Researcher: The target is a DUF7831 domain-containing protein from bacteria, and the binder is a 94-residue minibinder. Here are the two chains.

Target sequence: MALDTSRVPLRVRRQTWITRDDLKANRDVIYVYGDNVKREGRRGLAREMRGERNAHAISVSWGPFDPFLLETLEEAKQEIDRDLAALAARDAPFVIWPMAGIVPEFLTMPDELYRHLTLRARALLNVKDPV

Starting binder sequence: MSEAKKKARKRLLAGLQFLIQMLIIEGPETPVDEEDLMGLGKRAAKYGLDIEEVFEEAKKAAYEFLGLKPEDVEKANEAFRKVLEVIKEIQAKA

Co-folded model of the target and the binder:
Amino acid sequence: MALDTSRVPLRVRRQTWITRDDLKANRDVIYVYGDNVKREGRRGLAREMRGERNAHAISVSWGPFDPFLLETLEEAKQEIDRDLAALAARDAPFVIWPMAGIVPEFLTMPDELYRHLTLRARALLNVKDPV
Amino acid sequence: MSEAKKKARKRLLAGLQFLIQMLIIEGPETPVDEEDLMGLGKRAAKYGLDIEEVFEEAKKAAYEFLGLKPEDVEKANEAFRKVLEVIKEIQAKA
Repeated sequence: MALDTSRVPLRVRRQTWITRDDLKANRDVIYVYGDNVKREGRRGLAREMRGERNAHAISVSWGPFDPFLLETLEEAKQEIDRDLAALAARDAPFVIWPMAGIVPEFLTMPDELYRHLTLRARALLNVKDPV
Repeated sequence: MSEAKKKARKRLLAGLQFLIQMLIIEGPETPVDEEDLMGLGKRAAKYGLDIEEVFEEAKKAAYEFLGLKPEDVEKANEAFRKVLEVIKEIQAKA
């Protein structure tokens, strides 16, 4: 019995050590990382991945040192949903998800957003432990 | 204090907490570009926020978040001082 005949869900693989050379060597797969909405700064995985055509950012903050807050909860959810939906619509044999997840441990994210990201990533992409 | 100022202060506090937690977890020698600190300083300037007061509050929030005491992060104190000085300079120039 087919669960969904309109689109086959992307396969997800995990990787603990992602470099820009990995992205350049594996152009047919998509590497996922957490980034800020502004796509600014040169920290974490964004340093290795931003700018490569097979990199896909999921928004986890507004900008450098500018975390999502409860006061803008619905707007933050929209950014997360938009990025996840765009990822789910891409054409690739699989995506590479960082083993440590896409939310840095030093980033304070409201529990509701943490839960939202987890549930949406699982629902759209069947990703276990995405954060 | 106006609602706009209260919201700006909360946003500044959260951003400073993020910075402090990063310096603790990634280590005090982690480079921090002045460019990345611009938003913190400019927000403090725009709304007349006391950056030292908010920074101290952010440190306490970061220690609580990480389950640490101030003595556990003494190695990071110089890094805190350096980034605070840069943010204050940005605020003063804005």

Where do they meet?

Modeller: Mostly on target loops: Gly41 to Arg43, Trp62, Pro64 to Pro67, Leu69, Glu71 and Glu105 to Thr108, with Arg47 on a neighbouring helix. The surface mixes greasy residues, above all Phe65 and Phe106, with charged ones such as Arg43 and Asp66. The binder covers it mainly with helix 1, helped by helix 2 and the loop between them. The structures are computed, and every effect I report rests on an interface score from a structure prediction model, not on a measurement.

Researcher: Start with Met22 to Leu. Met22 sits in the binder's helix 1, against target Arg43, Phe65 and Phe106.

Modeller: Predicted binding is unchanged, so the baseline stays as it is. Leu22 touches the same three target residues. Probably one flexible greasy side chain simply stands in for another of similar size.

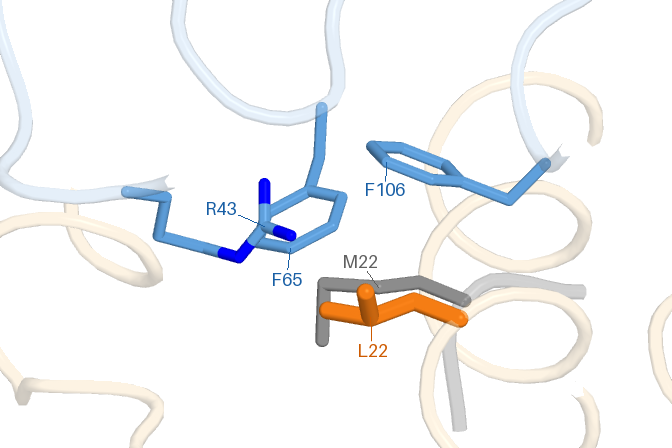
Met22 to Leu near target Arg43, Phe65 and Phe106, with the old side chain in gray, the new one in orange and the target's residues in blue. These views use one predicted model apiece and draw its polar contacts as dashes; the description keeps to bonds found in a majority of the models.

Researcher: Next, Phe65 to Ala in the binder's helix 3. This is the binder's own Phe65, not the target's, and it only grazes target Glu105 and Thr108.

Modeller: The score hardly moves, and the baseline is kept. Ala65 has no steady contact with the target. The old ring had little contact to lose, which likely explains the result.

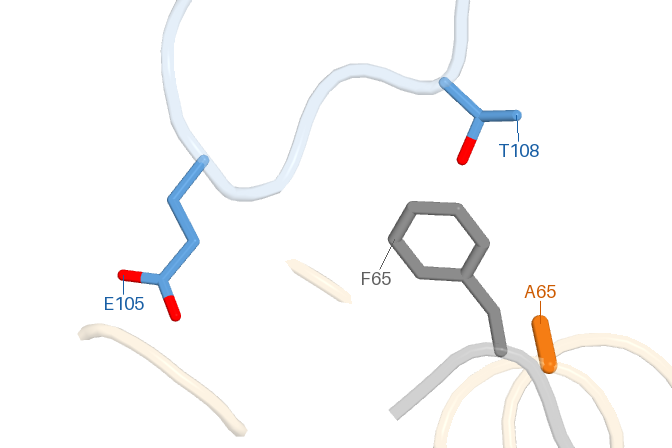
Binder Phe65 to Ala, with target Glu105 and Thr108.

Researcher: What about two changes together, Asp33 to Glu in the loop and binder Phe65 to Arg? Asp33 has no steady contact beforehand.

Modeller: This design is superior by the score and becomes the baseline, with both changes carried forward. Arg65 now hydrogen-bonds to target Thr108, while Glu33 still reaches nothing steadily. A polar side chain may suit Thr108 better than a ring does, but the two changes arrive together, so neither can claim the gain.

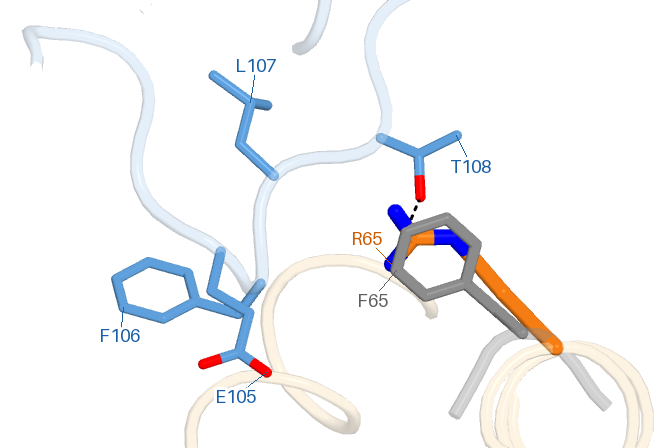
Binder Phe65 to Arg, near target Glu105, Phe106, Leu107 and Thr108.

Researcher: Now Leu40 to Phe. Leu40 lies in helix 2, against the target's Phe65.

Modeller: Predicted binding is sharply reduced, and the change is dropped. Phe40 still touches target Phe65, so that contact alone doesn't explain the fall. Elsewhere, Arg11 loses target Leu69, Gln21 loses its hydrogen bond to Thr108, and the salt bridge to target Arg43 passes from Glu26 to Asp36. The bulkier ring may disturb how the binder settles, though that is only an inference.

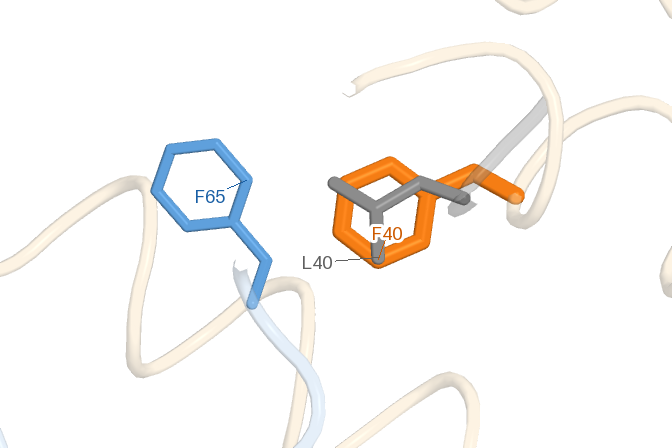
Leu40 to Phe, beside target Phe65.

Researcher: Phe18 to Asp, in helix 1? Phe18 covers target Phe65, Pro67, Phe106 and Leu107, so this swaps a large greasy ring for a small charged group.

Modeller: The predicted effect is positive, and Asp18 joins the baseline. It gives up target Phe65 but keeps Pro67, Phe106 and Leu107, and it gains Thr108, hydrogen-bonding to both its side chain and its backbone. A plausible reason is that this edge of the site offers polar partners that a phenyl ring cannot use. Glu35 also picks up a hydrogen bond to the backbone of target Gly41.

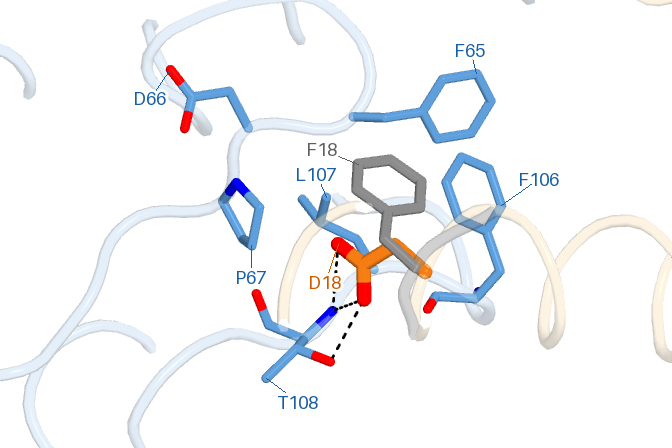
Phe18 to Asp, with target Phe65, Asp66, Pro67, Phe106, Leu107 and Thr108.

Researcher: Then Ile25 to Tyr with Asp36 to Glu. Ile25, in helix 1, rests on target Glu105 and Phe106. Asp36, in helix 2, touches target Arg43 and hydrogen-bonds to the backbone of Arg42.

Modeller: No real difference by the score, so neither change is kept. Tyr25 holds the same two neighbours. Glu36 keeps the bond to Arg42 and adds a salt bridge to target Arg43, but Glu35 loses Gly41. The gains and losses may offset each other.

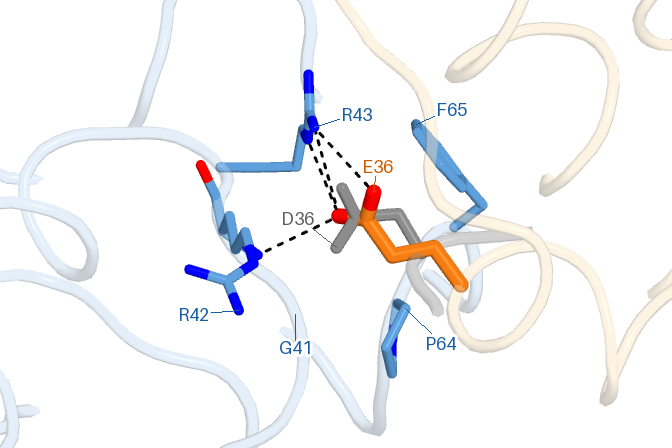
Asp36 to Glu, near target Gly41, Arg42, Arg43, Pro64 and Phe65.

Researcher: The same Asp36 to Glu, now with Leu19 to Asp? Leu19 is in helix 1, against target Phe65.

Modeller: This pair is far inferior by the score, and the baseline stands. The model no longer places the binder with confidence, so there are no new contacts to interpret. Asp36 to Glu also features in the preceding design, which holds level, so suspicion falls on Asp19: a charge facing an aromatic ring is likely a poor match. The pair itself doesn't prove it.

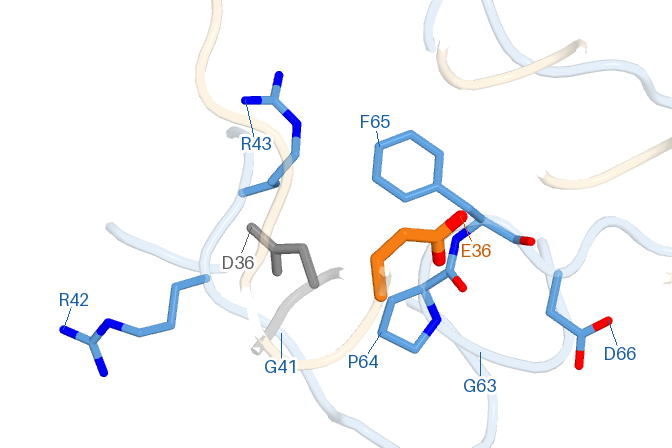
Asp36 to Glu, laid onto the earlier design's pose, with target Gly41, Arg42, Arg43, Gly63, Pro64, Phe65 and Asp66.

Researcher: Lys10 to Tyr with Arg65 to Asp? Lys10, in helix 1, forms a salt bridge with target Glu71, and Arg65 hydrogen-bonds to the backbone of target Phe106.

Modeller: Predicted binding is unchanged, and the baseline keeps Lys10 and Arg65. Tyr10 trades Glu71 for target Leu69, and Asp65 has no steady contact. Greasy contact may make up for the lost charge pair at position 10, but the two effects can't be separated.

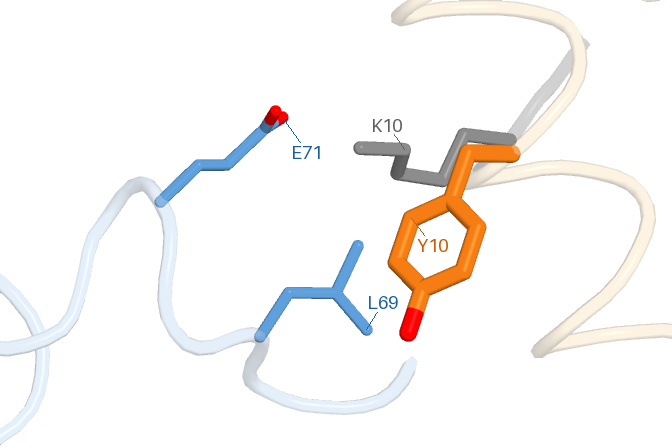
Lys10 to Tyr, with target Leu69 and Glu71.

Researcher: Glu26 to Gln with Leu40 to Tyr? Glu26, in helix 1, pairs with target Arg43 and touches Phe106, while Leu40 still sits on target Phe65.

Modeller: The pair is predicted to impair binding badly, and it is discarded. Gln26 has no charge to pair with Arg43 and only grazes Phe106. Tyr40 hydrogen-bonds to the backbone of target Phe65 but no longer rests against its ring. Either loss could matter. Leu40 to Phe does similar harm alone, which makes position 40 a suspect.

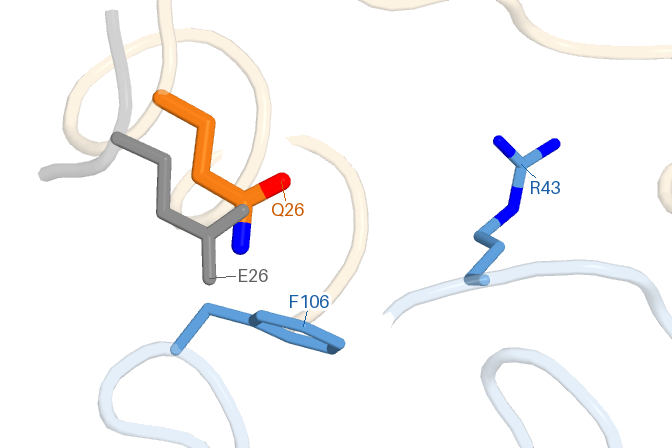
Glu26 to Gln, with target Arg43 and Phe106.

Researcher: Asp36 to Leu with Arg65 to Val?

Modeller: The score stays level, and so does the baseline. Leu36 loses the hydrogen bond to Arg42 but lies against target Arg43, Pro64 and Phe65, while Val65 reaches nothing steadily. Position 36 borders both polar and greasy target residues, which may be why either character is accepted there.

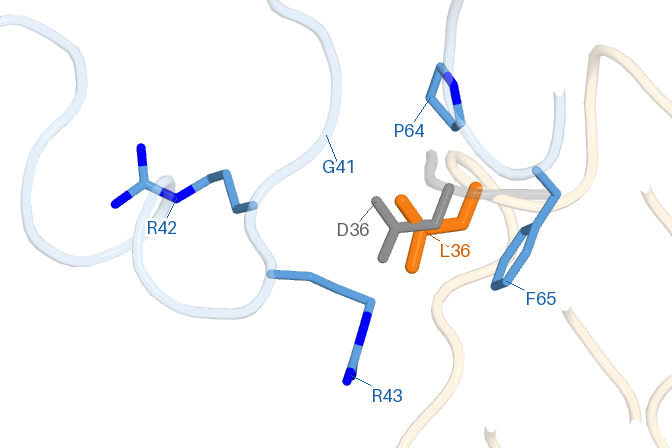
Asp36 to Leu, near target Gly41, Arg42, Arg43, Pro64 and Phe65.

Researcher: Glu33 to Tyr, alone? In the present baseline Glu33 touches target Arg42 and forms a salt bridge with Arg47.

Modeller: It makes no meaningful difference to predicted binding, and Glu33 remains. Tyr33 still touches Arg42 and swaps the salt bridge for a hydrogen bond to Arg47. A polar contact seems to serve about as well as a charged one here.

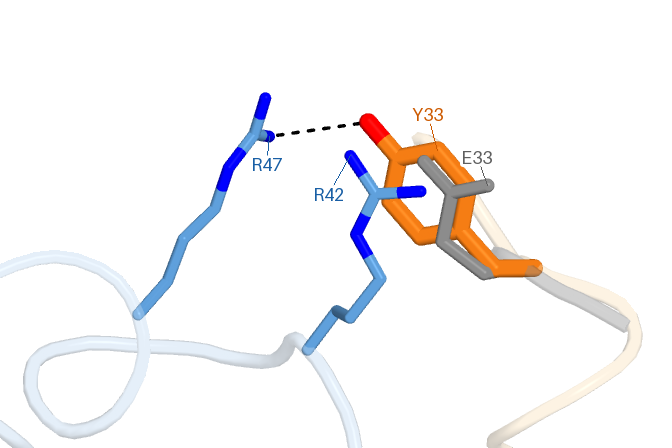
Glu33 to Tyr, with target Arg42 and Arg47.

Researcher: And Arg65 to Val on its own?

Modeller: Unchanged again, with Arg65 retained. Val65 loses the hydrogen bond to the backbone of target Phe106 and gains no steady contact. That single bond is probably worth little to the score.

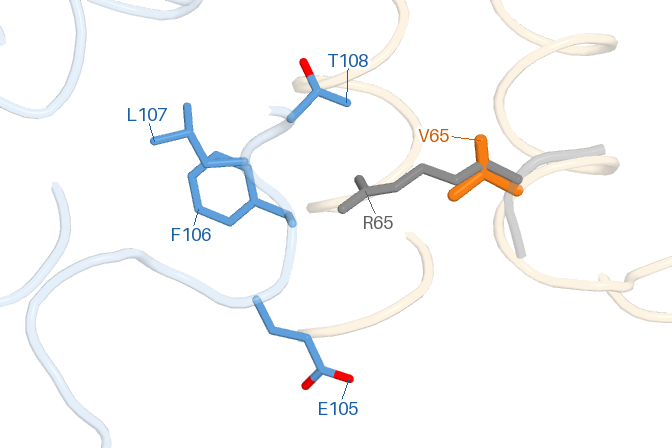
Arg65 to Val, near target Glu105, Phe106, Leu107 and Thr108.

Researcher: Gln17 to Tyr with Glu33 to Lys? Gln17, in helix 1, only brushes target Thr108.

Modeller: This design ranks level with the baseline, which carries on unaltered. Tyr17 still only brushes Thr108. Lys33 loses both Arg42 and Arg47, as expected when like charges meet, and Glu35 loses Gly41. The contacts don't explain why the score holds up.

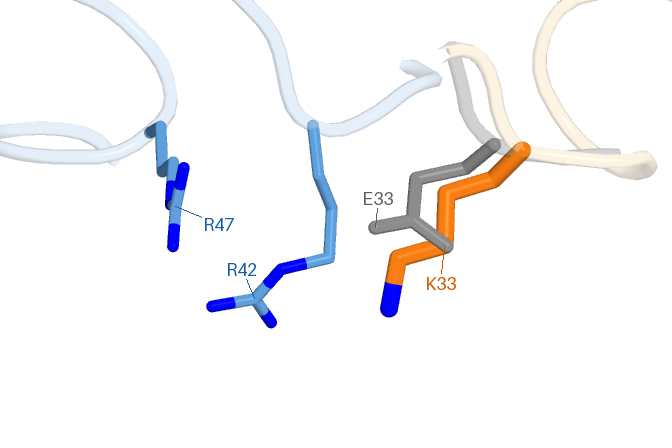
Glu33 to Lys, with target Arg42 and Arg47.

Researcher: Asp18 to Tyr with Leu40 to Tyr?

Modeller: Predicted binding is greatly reduced, and both changes are rejected. Tyr18 gives up the hydrogen bonds to Thr108 and instead reaches target Arg43, Phe65, Phe106 and Leu107. Tyr40 keeps its contact with target Phe65 and adds a hydrogen bond to its backbone. The new contacts look respectable, so they don't account for the drop. An aromatic residue at position 40 is again present, but the blame can't be divided.

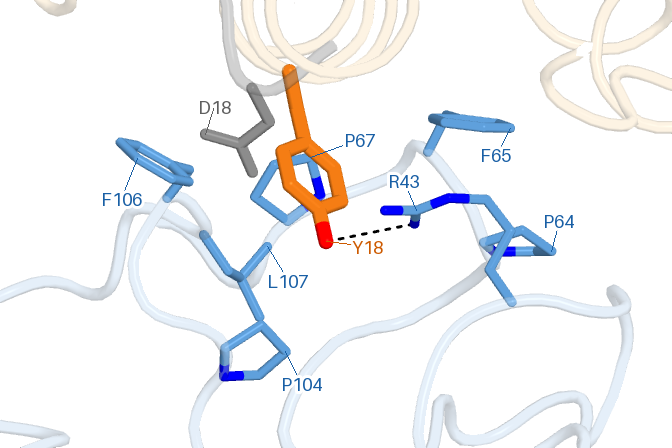
Asp18 to Tyr, near target Arg43, Pro64, Phe65, Pro67, Pro104, Phe106 and Leu107.

Researcher: Leu19 to His with Asp36 to Glu?

Modeller: There is no clear change in the score, and the baseline is untouched. His19 stays against target Phe65, and Glu36 forms a salt bridge with target Arg43 while Glu26 loses its own. With Asp36 to Glu common to both designs, the contrast with Asp19 is informative: an aromatic, less strongly charged side chain is probably easier to place beside Phe65 than an acid.

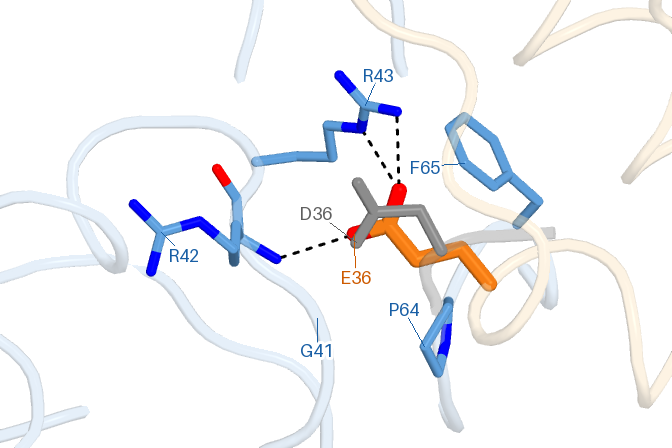
Asp36 to Glu, in the design that also carries Leu19 to His, with target Gly41, Arg42, Arg43, Pro64 and Phe65.

Researcher: Pro31 to Glu with Leu37 to Ala? Pro31, in the loop, bonds to target Arg43 through its backbone, and Leu37, in helix 2, touches target Phe65.

Modeller: Predicted binding is unchanged, and neither is adopted. Glu31 keeps the backbone hydrogen bond, which doesn't rely on the side chain. Ala37 is too small to hold Phe65, but other greasy residues still cover that ring, which may soften the loss.

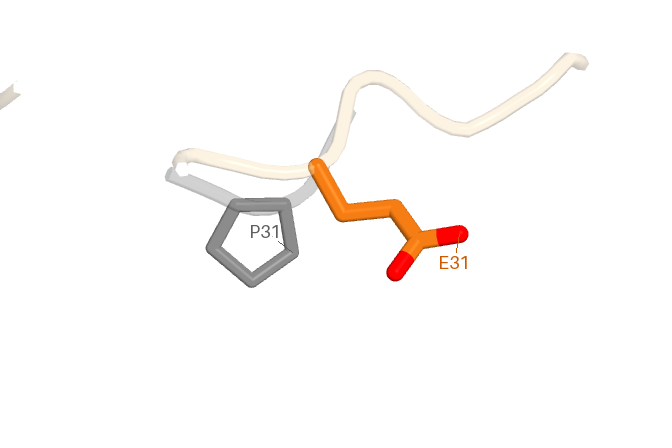
Pro31 to Glu, where no target residue is close enough to be drawn.

Researcher: So which design finishes best?

Modeller: The one carrying Asp33 to Glu, Phe65 to Arg and Phe18 to Asp. It is superior to the starting design by the score, and its interface is predicted with confidence.

Final binder sequence: MSEAKKKARKRLLAGLQDLIQMLIIEGPETPVEEEDLMGLGKRAAKYGLDIEEVFEEAKKAAYERLGLKPEDVEKANEAFRKVLEVIKEIQAKA

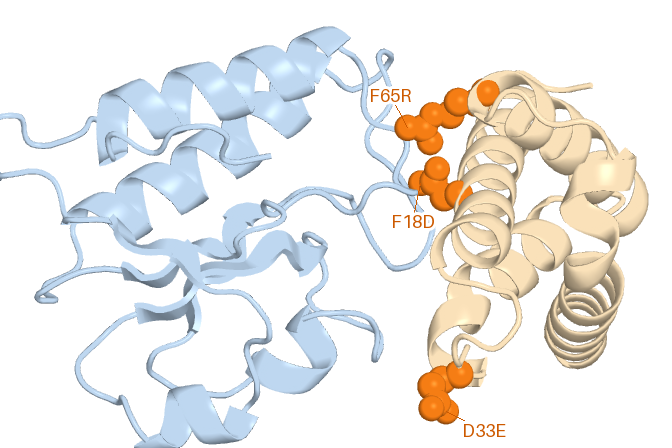
The whole final complex, with the target in pale blue, the binder in pale orange and the side chains that differ from the start as orange spheres.

Researcher: What does this target want from a binder?

Modeller: The predictions favor a greasy core around target Phe65 and Phe106, with polar groups at its edges. For the core, keep Leu at position 40: Phe alone is strongly unfavorable, and Tyr appears only in pairs that fail badly. Position 19 accepts Leu or, in a pair, His, but Asp is best avoided. Met or Leu serves at 22, and Ile or, in a pair, Tyr at 25.

At position 18, Asp is favored over Phe, probably because it can hydrogen-bond to Thr108. Tyr there is unproven, since it is tried only alongside Tyr40.

Around target Arg42, Arg43 and Arg47, acidic residues make sensible partners, but no single salt bridge looks essential. Position 33 tolerates Tyr, and Lys in a pair. Position 36 tolerates Glu or Leu, each in a pair. Glu26 to Gln is never tested apart from Tyr40, so its cost is unknown. Position 65 is permissive: Arg arrives with a gain it shares with Glu33, yet Val replaces it without a clear penalty. The main things to avoid are an aromatic at 40 and an acid at 19.